Reshaping a Three-Helix Minibinder Against a Stress-Response A/B Barrel Protein

The most distinctive residue of this site was an asparagine, a polar side chain set among alanine, valine and leucine. It belonged to a stress-response A/B barrel domain-containing protein from Mesangiospermae, the group holding most flowering plants. The sequence used may be one domain of a longer protein.

Target sequence: MEEAKGLVKHVLLAKFKDSTPPDQIEELIKGYANLVNLVPPMKAFHWGKDVSIENMHQGFTHVFESTFESVEGIAEYVSHPAHVEFANLFLPHLEKVIVFDYKPITVHL

The binder was a 70-residue minibinder of three helices.

Starting binder sequence: SQEEEERRIWRKIMTAIAEIRKRGDLEAAREALEIFEDLFRKIAGKYSPVFNMFYERGLSVLRQIIRKLQ

Predicted starting complex, target first:
Amino acid sequence: MEEAKGLVKHVLLAKFKDSTPPDQIEELIKGYANLVNLVPPMKAFHWGKDVSIENMHQGFTHVFESTFESVEGIAEYVSHPAHVEFANLFLPHLEKVIVFDYKPITVHL
Amino acid sequence: SQEEEERRIWRKIMTAIAEIRKRGDLEAAREALEIFEDLFRKIAGKYSPVFNMFYERGLSVLRQIIRKLQ
Repeated sequence: MEEAKGLVKHVLLAKFKDSTPPDQIEELIKGYANLVNLVPPMKAFHWGKDVSIENMHQGFTHVFESTFESVEGIAEYVSHPAHVEFANLFLPHLEKVIVFDYKPITVHL
Repeated sequence: SQEEEERRIWRKIMTAIAEIRKRGDLEAAREALEIFEDLFRKIAGKYSPVFNMFYERGLSVLRQIIRKLQ
């Protein structure tokens, strides 16, 4: 098994409050994506809605995946002024959240 | 409101952490960790679960800074 050098995935699963309209969710997601332009350690961003049919999503509806070069890059991101400002806008709309950071390991079979 | 108070606390803590990291001040980092951990023990359970998680995330960042500077 091989760990990918200089790659850490920051995965955020969220459920938005019922009071947050779809248009506002869209604006929040655009703001999240724009952090790639404002926060140097953040190299990439992808998101999606749950499409599972197994009914095991535990109520989470959205996934947000960001790419960093290191755990130190994530630490810089978390305290970066642009992220702090965005988080202040984003947090009030979350009913619940899970964050998972991992270093991808490629399995060669 | 509780949400406004949560945002103020979060912003204040994360701003302090950012300044500590910029300066590389180990003693300030250790002092801040003690203060913020003590504050969290006093306020845990008063605010939303999401706020508690983000607070703990901030503490983890500060611990990582201390490890790097030691």

That asparagine was Asn88 of the target. Around it lay greasy Val84, Ala87 and Leu91, with acidic Glu72, Glu76 and Glu85 nearby and a loop at His80. Binder helices 1 and 3 faced this surface. The structures and binding effects described here were all computed, not measured, and whether any of these designs really binds is unknown. Each mutant was compared with the parent sequence, meaning the best design so far.

The first mutant carried V50R and F54I, both on binder helix 3. Val50 had packed against target Leu94, and Phe54 against Leu91. With both mutations in place, the target was predicted to be engaged worse than by the parent sequence, which was kept. Neither new side chain could be placed reliably. Charged arginine was probably a poor partner for Leu94, but the result could not be divided between the two mutations.

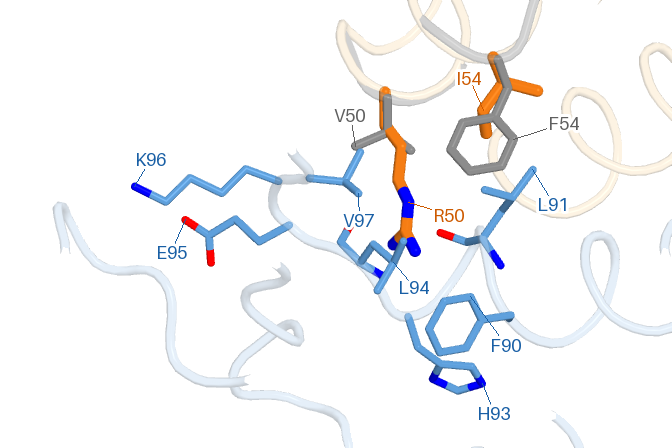
V50R and F54I near target Leu91, Leu94 and Val97, with the old side chains gray, the new ones orange and the target's residues blue. Here and below, any dashes link polar atoms that lie close in one sampled model; a bond that most other predictions lack is treated as absent in the text.

The next mutant, R30K, changed binder helix 2, where Arg30 had no steady contact with the target. Our model suggested that R30K does not affect recognition of the target, and the parent sequence stayed. A swap of one positive side chain for another, away from the interface, would be expected to matter little.

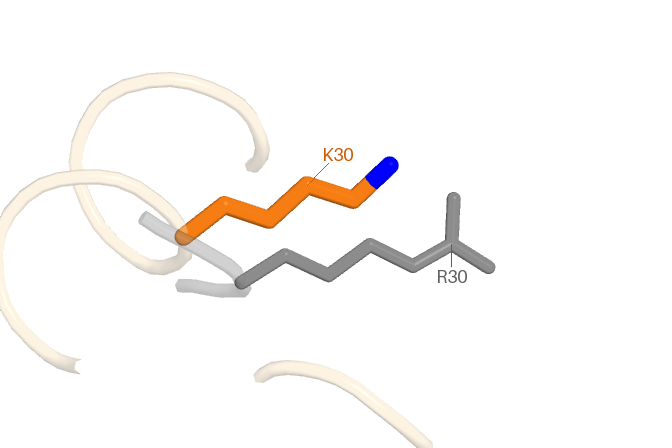
R30K on binder helix 2, with no target residue close enough to be drawn.

R7K and R21L were then tried together on helix 1. Arg7 had packed on Asn88; Arg21 had packed on Glu76 and hydrogen-bonded to Ser79 and to the backbone of Ala75 and Glu76. If I had to sum up the predicted effect of this pair in a word, it would be neutral. The parent sequence was retained. The new contacts were unclear, so they did not explain why losing Arg21's polar contacts carried no visible cost.

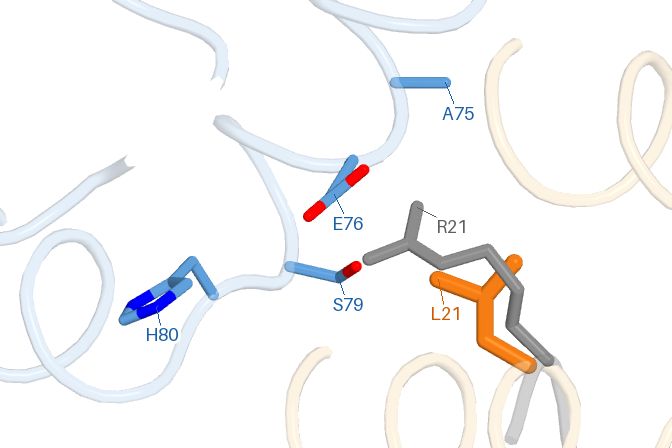
R21L near target Ala75, Glu76, Ser79 and His80.

V61T altered a helix 3 residue that had packed on target Ala75 and Val78. Predicted binding to the target after V61T was reduced, tentatively, and the mutation was dropped. Threonine's contacts were not resolved. It is close to valine in size but more polar, which may have suited this greasy patch less well.

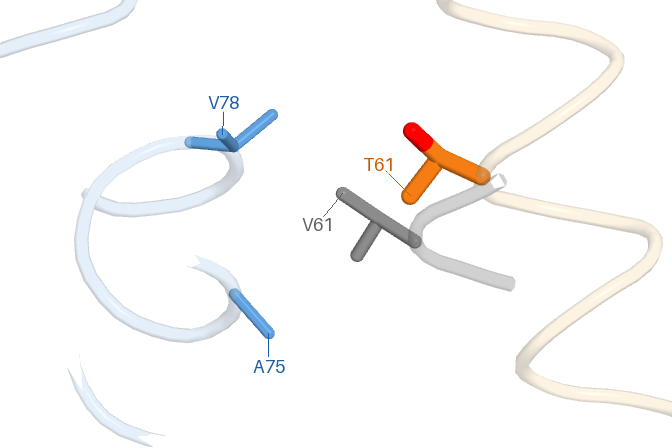
V61T beside target Ala75 and Val78.

R21K tested position 21 alone, where Arg21 still had its contacts with Ala75, Glu76 and Ser79. With R21K in place, the target was predicted to be engaged worse than by the parent sequence, so arginine stayed. No dependable contacts were modelled for the lysine. Keeping the positive charge was apparently not enough to preserve binding.

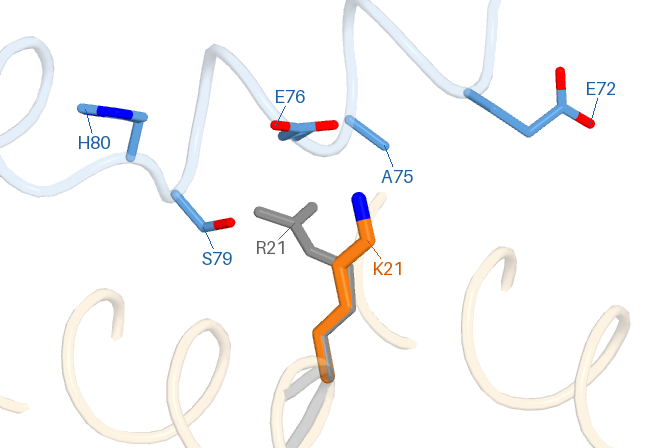
R21K near target Glu72, Ala75, Glu76, Ser79 and His80.

R57W replaced a helix 3 arginine that had hydrogen-bonded to target His10 and packed on Val78. Our model suggested that R57W does not affect recognition of the target, and the parent sequence was unchanged. The tryptophan's placement was uncertain, so the contacts gave no reason for this even result.

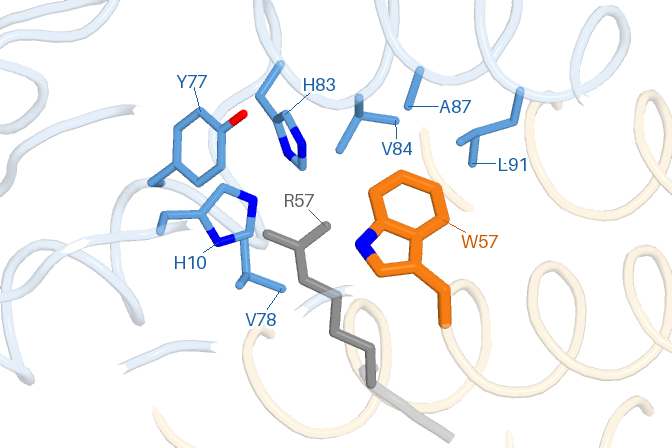
R57W near target His10, Val78, His83 and Leu91.

V50Y and Q64F came together on helix 3. Val50 had packed on Leu94, while Gln64 had only grazed Glu72 and Ala75. If I had to sum up the predicted effect in a word, it would be better, and this mutant became the parent sequence. Tyr50 now packed on Pro92, and Phe64 on Val71, Glu72 and Ala75. Elsewhere, Arg11 reached Glu85, Phe54 reached Asn88 and Arg57 hydrogen-bonded to His83, while Trp10 lost Ala87 and Arg21 lost its hydrogen bonds to Ser79 and the backbone of Ala75. The added aromatic surface probably helped, though neither mutation could claim the gain alone.

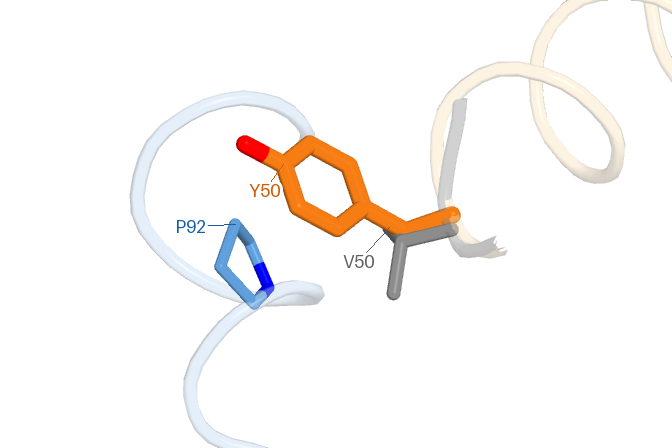
V50Y beside target Pro92.

R11F removed a helix 1 arginine that packed on target Glu85 and formed a salt bridge with it. Predicted binding to the target after R11F was reduced, tentatively, and Arg11 was kept. The phenylalanine had no reliably modelled contacts. Its lack of charge, and so of any ion pair with Glu85, was the likely reason.

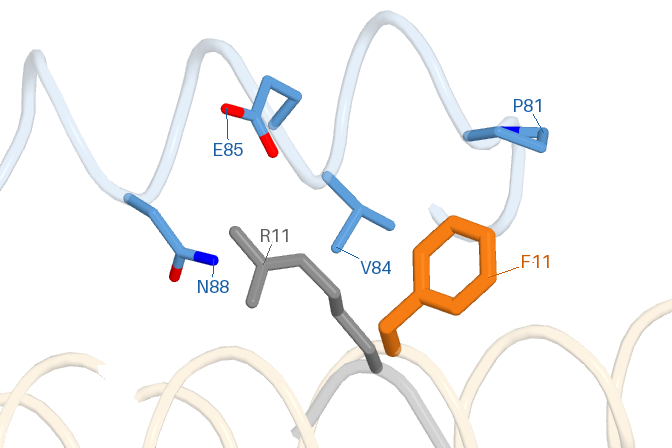
R11F near target Pro81, Val84, Glu85 and Asn88.

R7Q and R21K followed on helix 1, where Arg7 packed on Asn88 and Arg21 on Glu76. With both in place, the target was predicted to be engaged worse than by the parent sequence, which was not replaced. Neither new side chain settled into clear contacts. R21K had already looked unfavorable by itself in the starting binder, so the share owed to R7Q remained unknown.

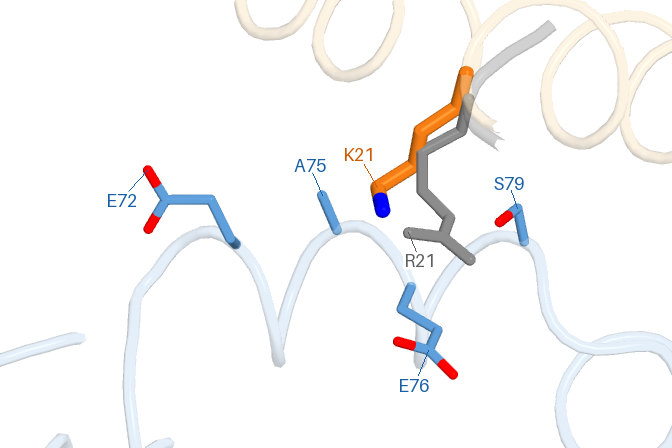
R21K near target Glu72, Ala75, Glu76 and Ser79.

A18Y enlarged a helix 1 residue that had only brushed target Ser79. Our model suggested that A18Y enhances recognition of the target, and the tyrosine was carried forward. Tyr18 packed on Ser79, His80 and Pro81, Ile17 also packed on Ser79, and Arg21 gained a salt bridge with Glu76. The larger aromatic side chain likely helped by covering more of the loop.

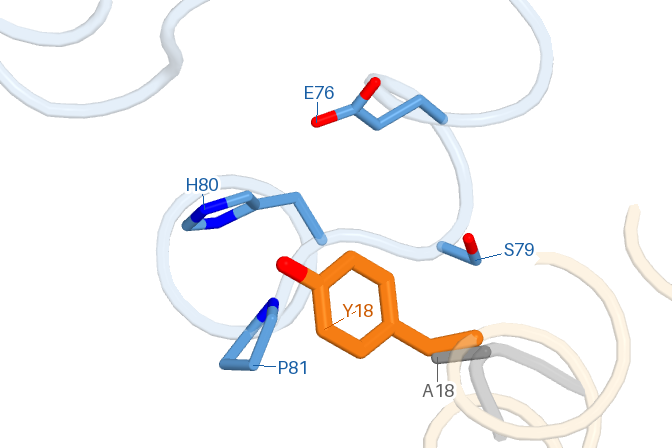
A18Y near target Glu76, Ser79, His80 and Pro81.

R7E and F54M were combined next. Arg7 had packed on Asn88, and Phe54 on Asn88 and Leu91. If I had to sum up their predicted effect in a word, it would be worse, and both were left out. Glu7 hydrogen-bonded to Asn88 and Met54 kept only Leu91. Trp10 gained Asn88, but Arg11 no longer packed on Glu85, and Met14 lost Val78 and Ser79. The lost packing may have contributed, with no way to separate the two mutations.

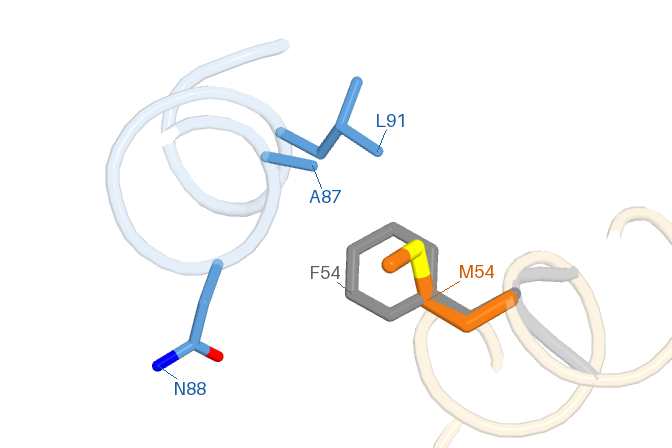
F54M near target Ala87, Asn88 and Leu91.

F64L tested the helix 3 phenylalanine that packed on target Val71, Glu72 and Ala75. Predicted binding to the target after F64L was reduced, tentatively, and Phe64 remained. No clear contacts were found for the leucine. Since leucine is also hydrophobic, the loss probably reflected the missing aromatic ring and its bulk.

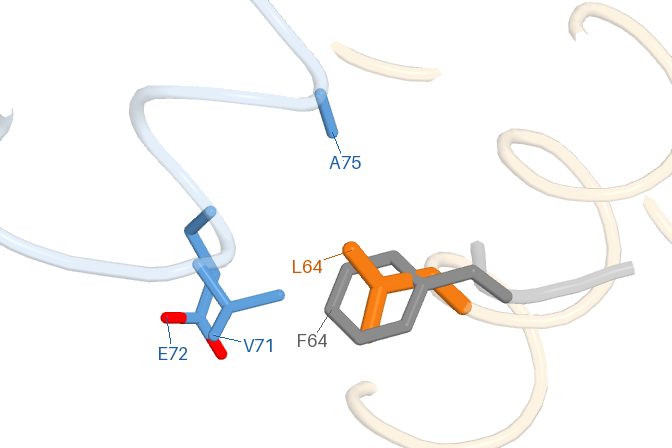
F64L near target Val71, Glu72 and Ala75.

Y18F and F64L were then paired. Tyr18 had packed on Ser79, His80 and Pro81, and Phe64 on Val71, Glu72 and Ala75. With both in place, the target was predicted to be engaged far worse than by the parent sequence, which stayed as it was. The new contacts were unresolved. F64L was already unfavorable alone; the larger drop hinted that losing tyrosine's hydroxyl also hurt, but Y18F was never isolated.

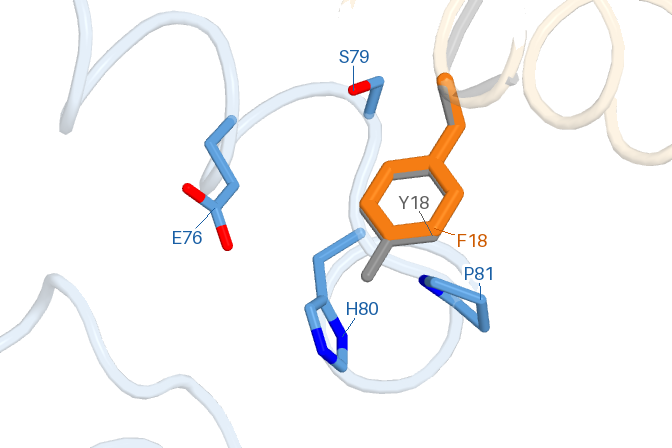
Y18F near target Glu76, Ser79, His80 and Pro81.

M14Y and F54Y put tyrosines on helices 1 and 3. Met14 had packed on Val78, Ser79 and Val84, and Phe54 on Asn88 and Leu91. Our model suggested that the pair hinders recognition of the target, so neither was adopted. Tyr14 kept all three neighbors, Tyr54 kept only Leu91, and Trp10 gained Asn88. These small shifts did not clearly explain the result.

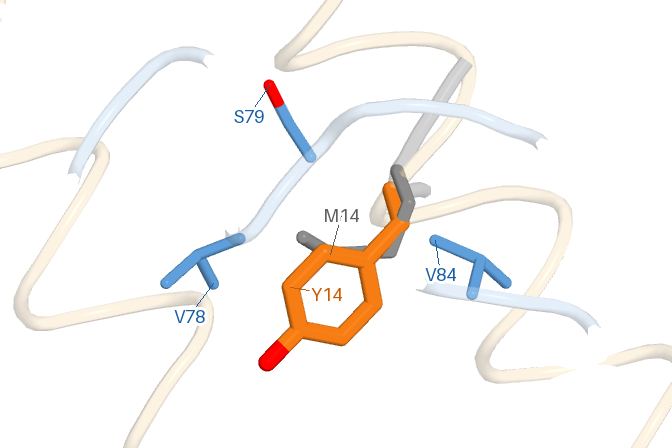
M14Y near target Val78, Ser79 and Val84.

W10N replaced a large helix 1 aromatic that packed on target Val84. If I had to sum up its predicted effect in a word, it would be better, and the asparagine entered the parent sequence. Asn10 made only slight contact with Asn88. Phe54 moved onto Val84 but lost Leu91, and Met14 lost Val78. A small polar side chain may have suited polar Asn88, although the contacts alone did not account for the gain.

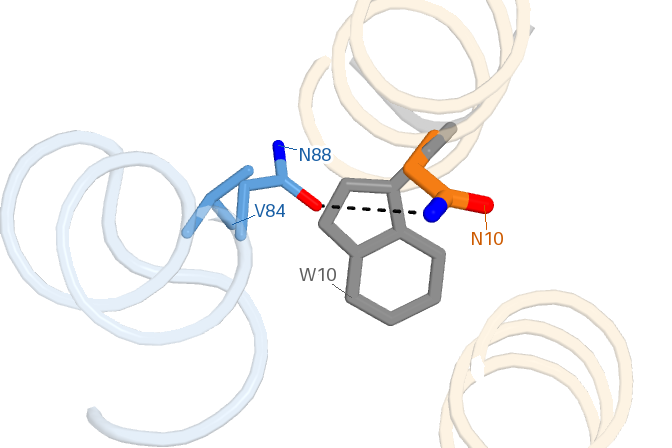
W10N near target Val84 and Asn88.

R21N removed the helix 1 arginine that packed on Glu76 and formed a salt bridge with it. Predicted binding to the target after R21N was improved, tentatively, and the mutant became the parent sequence. Asn21 lay only lightly against Ala75 and Glu76; Phe54 regained Asn88, while Arg57 lost Val78. The contacts did not explain why giving up an ion pair helped.

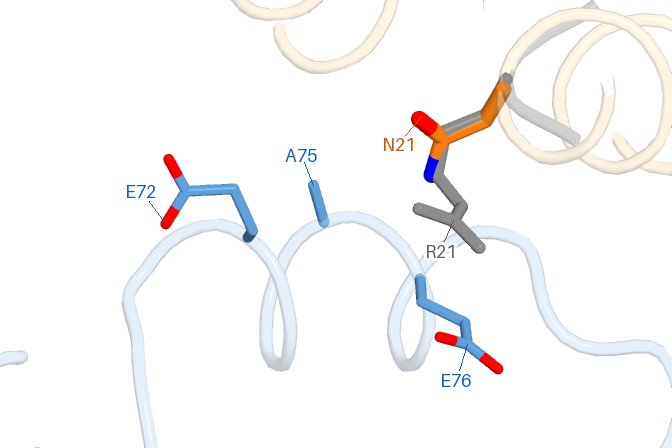
R21N near target Glu72, Ala75 and Glu76.

Y50V and F54E changed helix 3 together. Tyr50 had hydrogen-bonded to target Lys17 and the backbone of Leu94 while packing on Leu91 and Pro92; Phe54 had packed on Ala87, Asn88 and Leu91. With both in place, the target was predicted to be engaged better than by the parent sequence, and the pair was carried forward. Val50 and Glu54 each packed on Leu91, Arg7 hydrogen-bonded to the backbone of Asn88, and Arg57 again packed on Val78. Those gains may have helped, but they did not clearly outweigh the contacts lost, and the mutations were not separated.

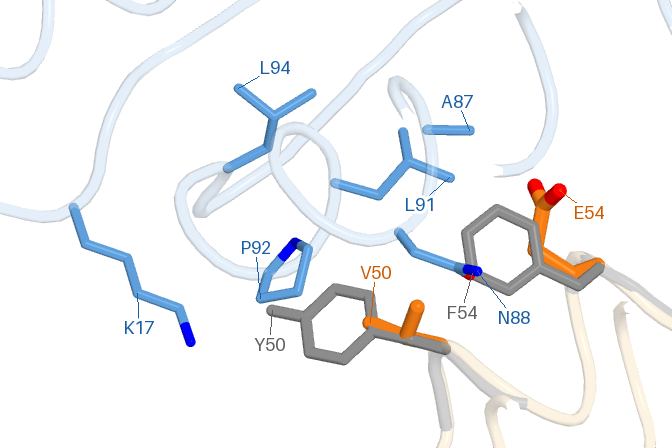
Y50V and F54E near target Lys17, Asn88, Leu91, Pro92 and Leu94.

That mutant was the overall best, predicted to bind far better than the starting binder. It differed from the start by W10N, A18Y, R21N, F54E and Q64F, with position 50 back to its original valine.

Final binder sequence: SQEEEERRINRKIMTAIYEINKRGDLEAAREALEIFEDLFRKIAGKYSPVFNMEYERGLSVLRFIIRKLQ

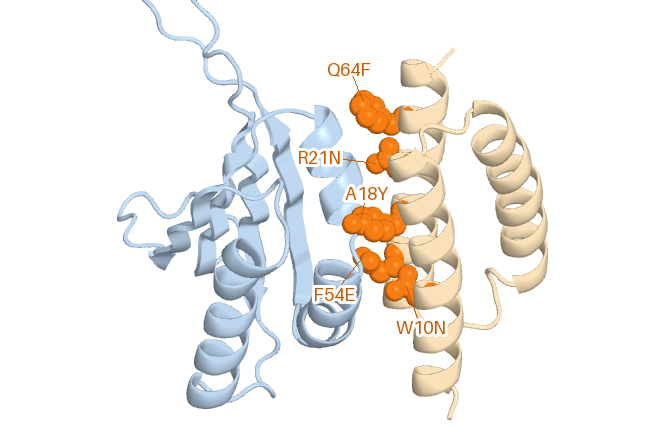
The whole final complex, with the target pale blue, the binder pale orange and the side chains that differ from the start shown as orange spheres.

What this target wants, as far as the predictions favor, is a mix of aromatic cover and well-placed polarity. The clearest needs were a tyrosine at binder position 18, over Ser79, His80 and Pro81, and a phenylalanine at 64, against Val71, Glu72 and Ala75; leucine was a poor substitute at 64. Position 61 favored greasy valine over threonine beside Ala75 and Val78. Position 11 favored arginine, paired with Glu85, over phenylalanine.

Near Asn88, the predictions favored a small polar asparagine at position 10 over tryptophan. Arginine at 7 was a sensible choice to keep, since it touched Asn88 in the final model, though its replacements were only tested alongside other mutations. At 21, asparagine was favored and lysine was best avoided, for reasons the contacts left open.

Other lessons were softer. Valine at 50 and glutamate at 54 did well together, but their separate effects were unknown, as was the harm from arginine at 50 or from isoleucine, methionine or tyrosine at 54. Methionine at 14 was safest left alone, because tyrosine there was tried only within an unfavorable pair. Position 57 tolerated tryptophan in the starting binder, and position 30, away from the target, offered little to gain from swapping arginine for lysine.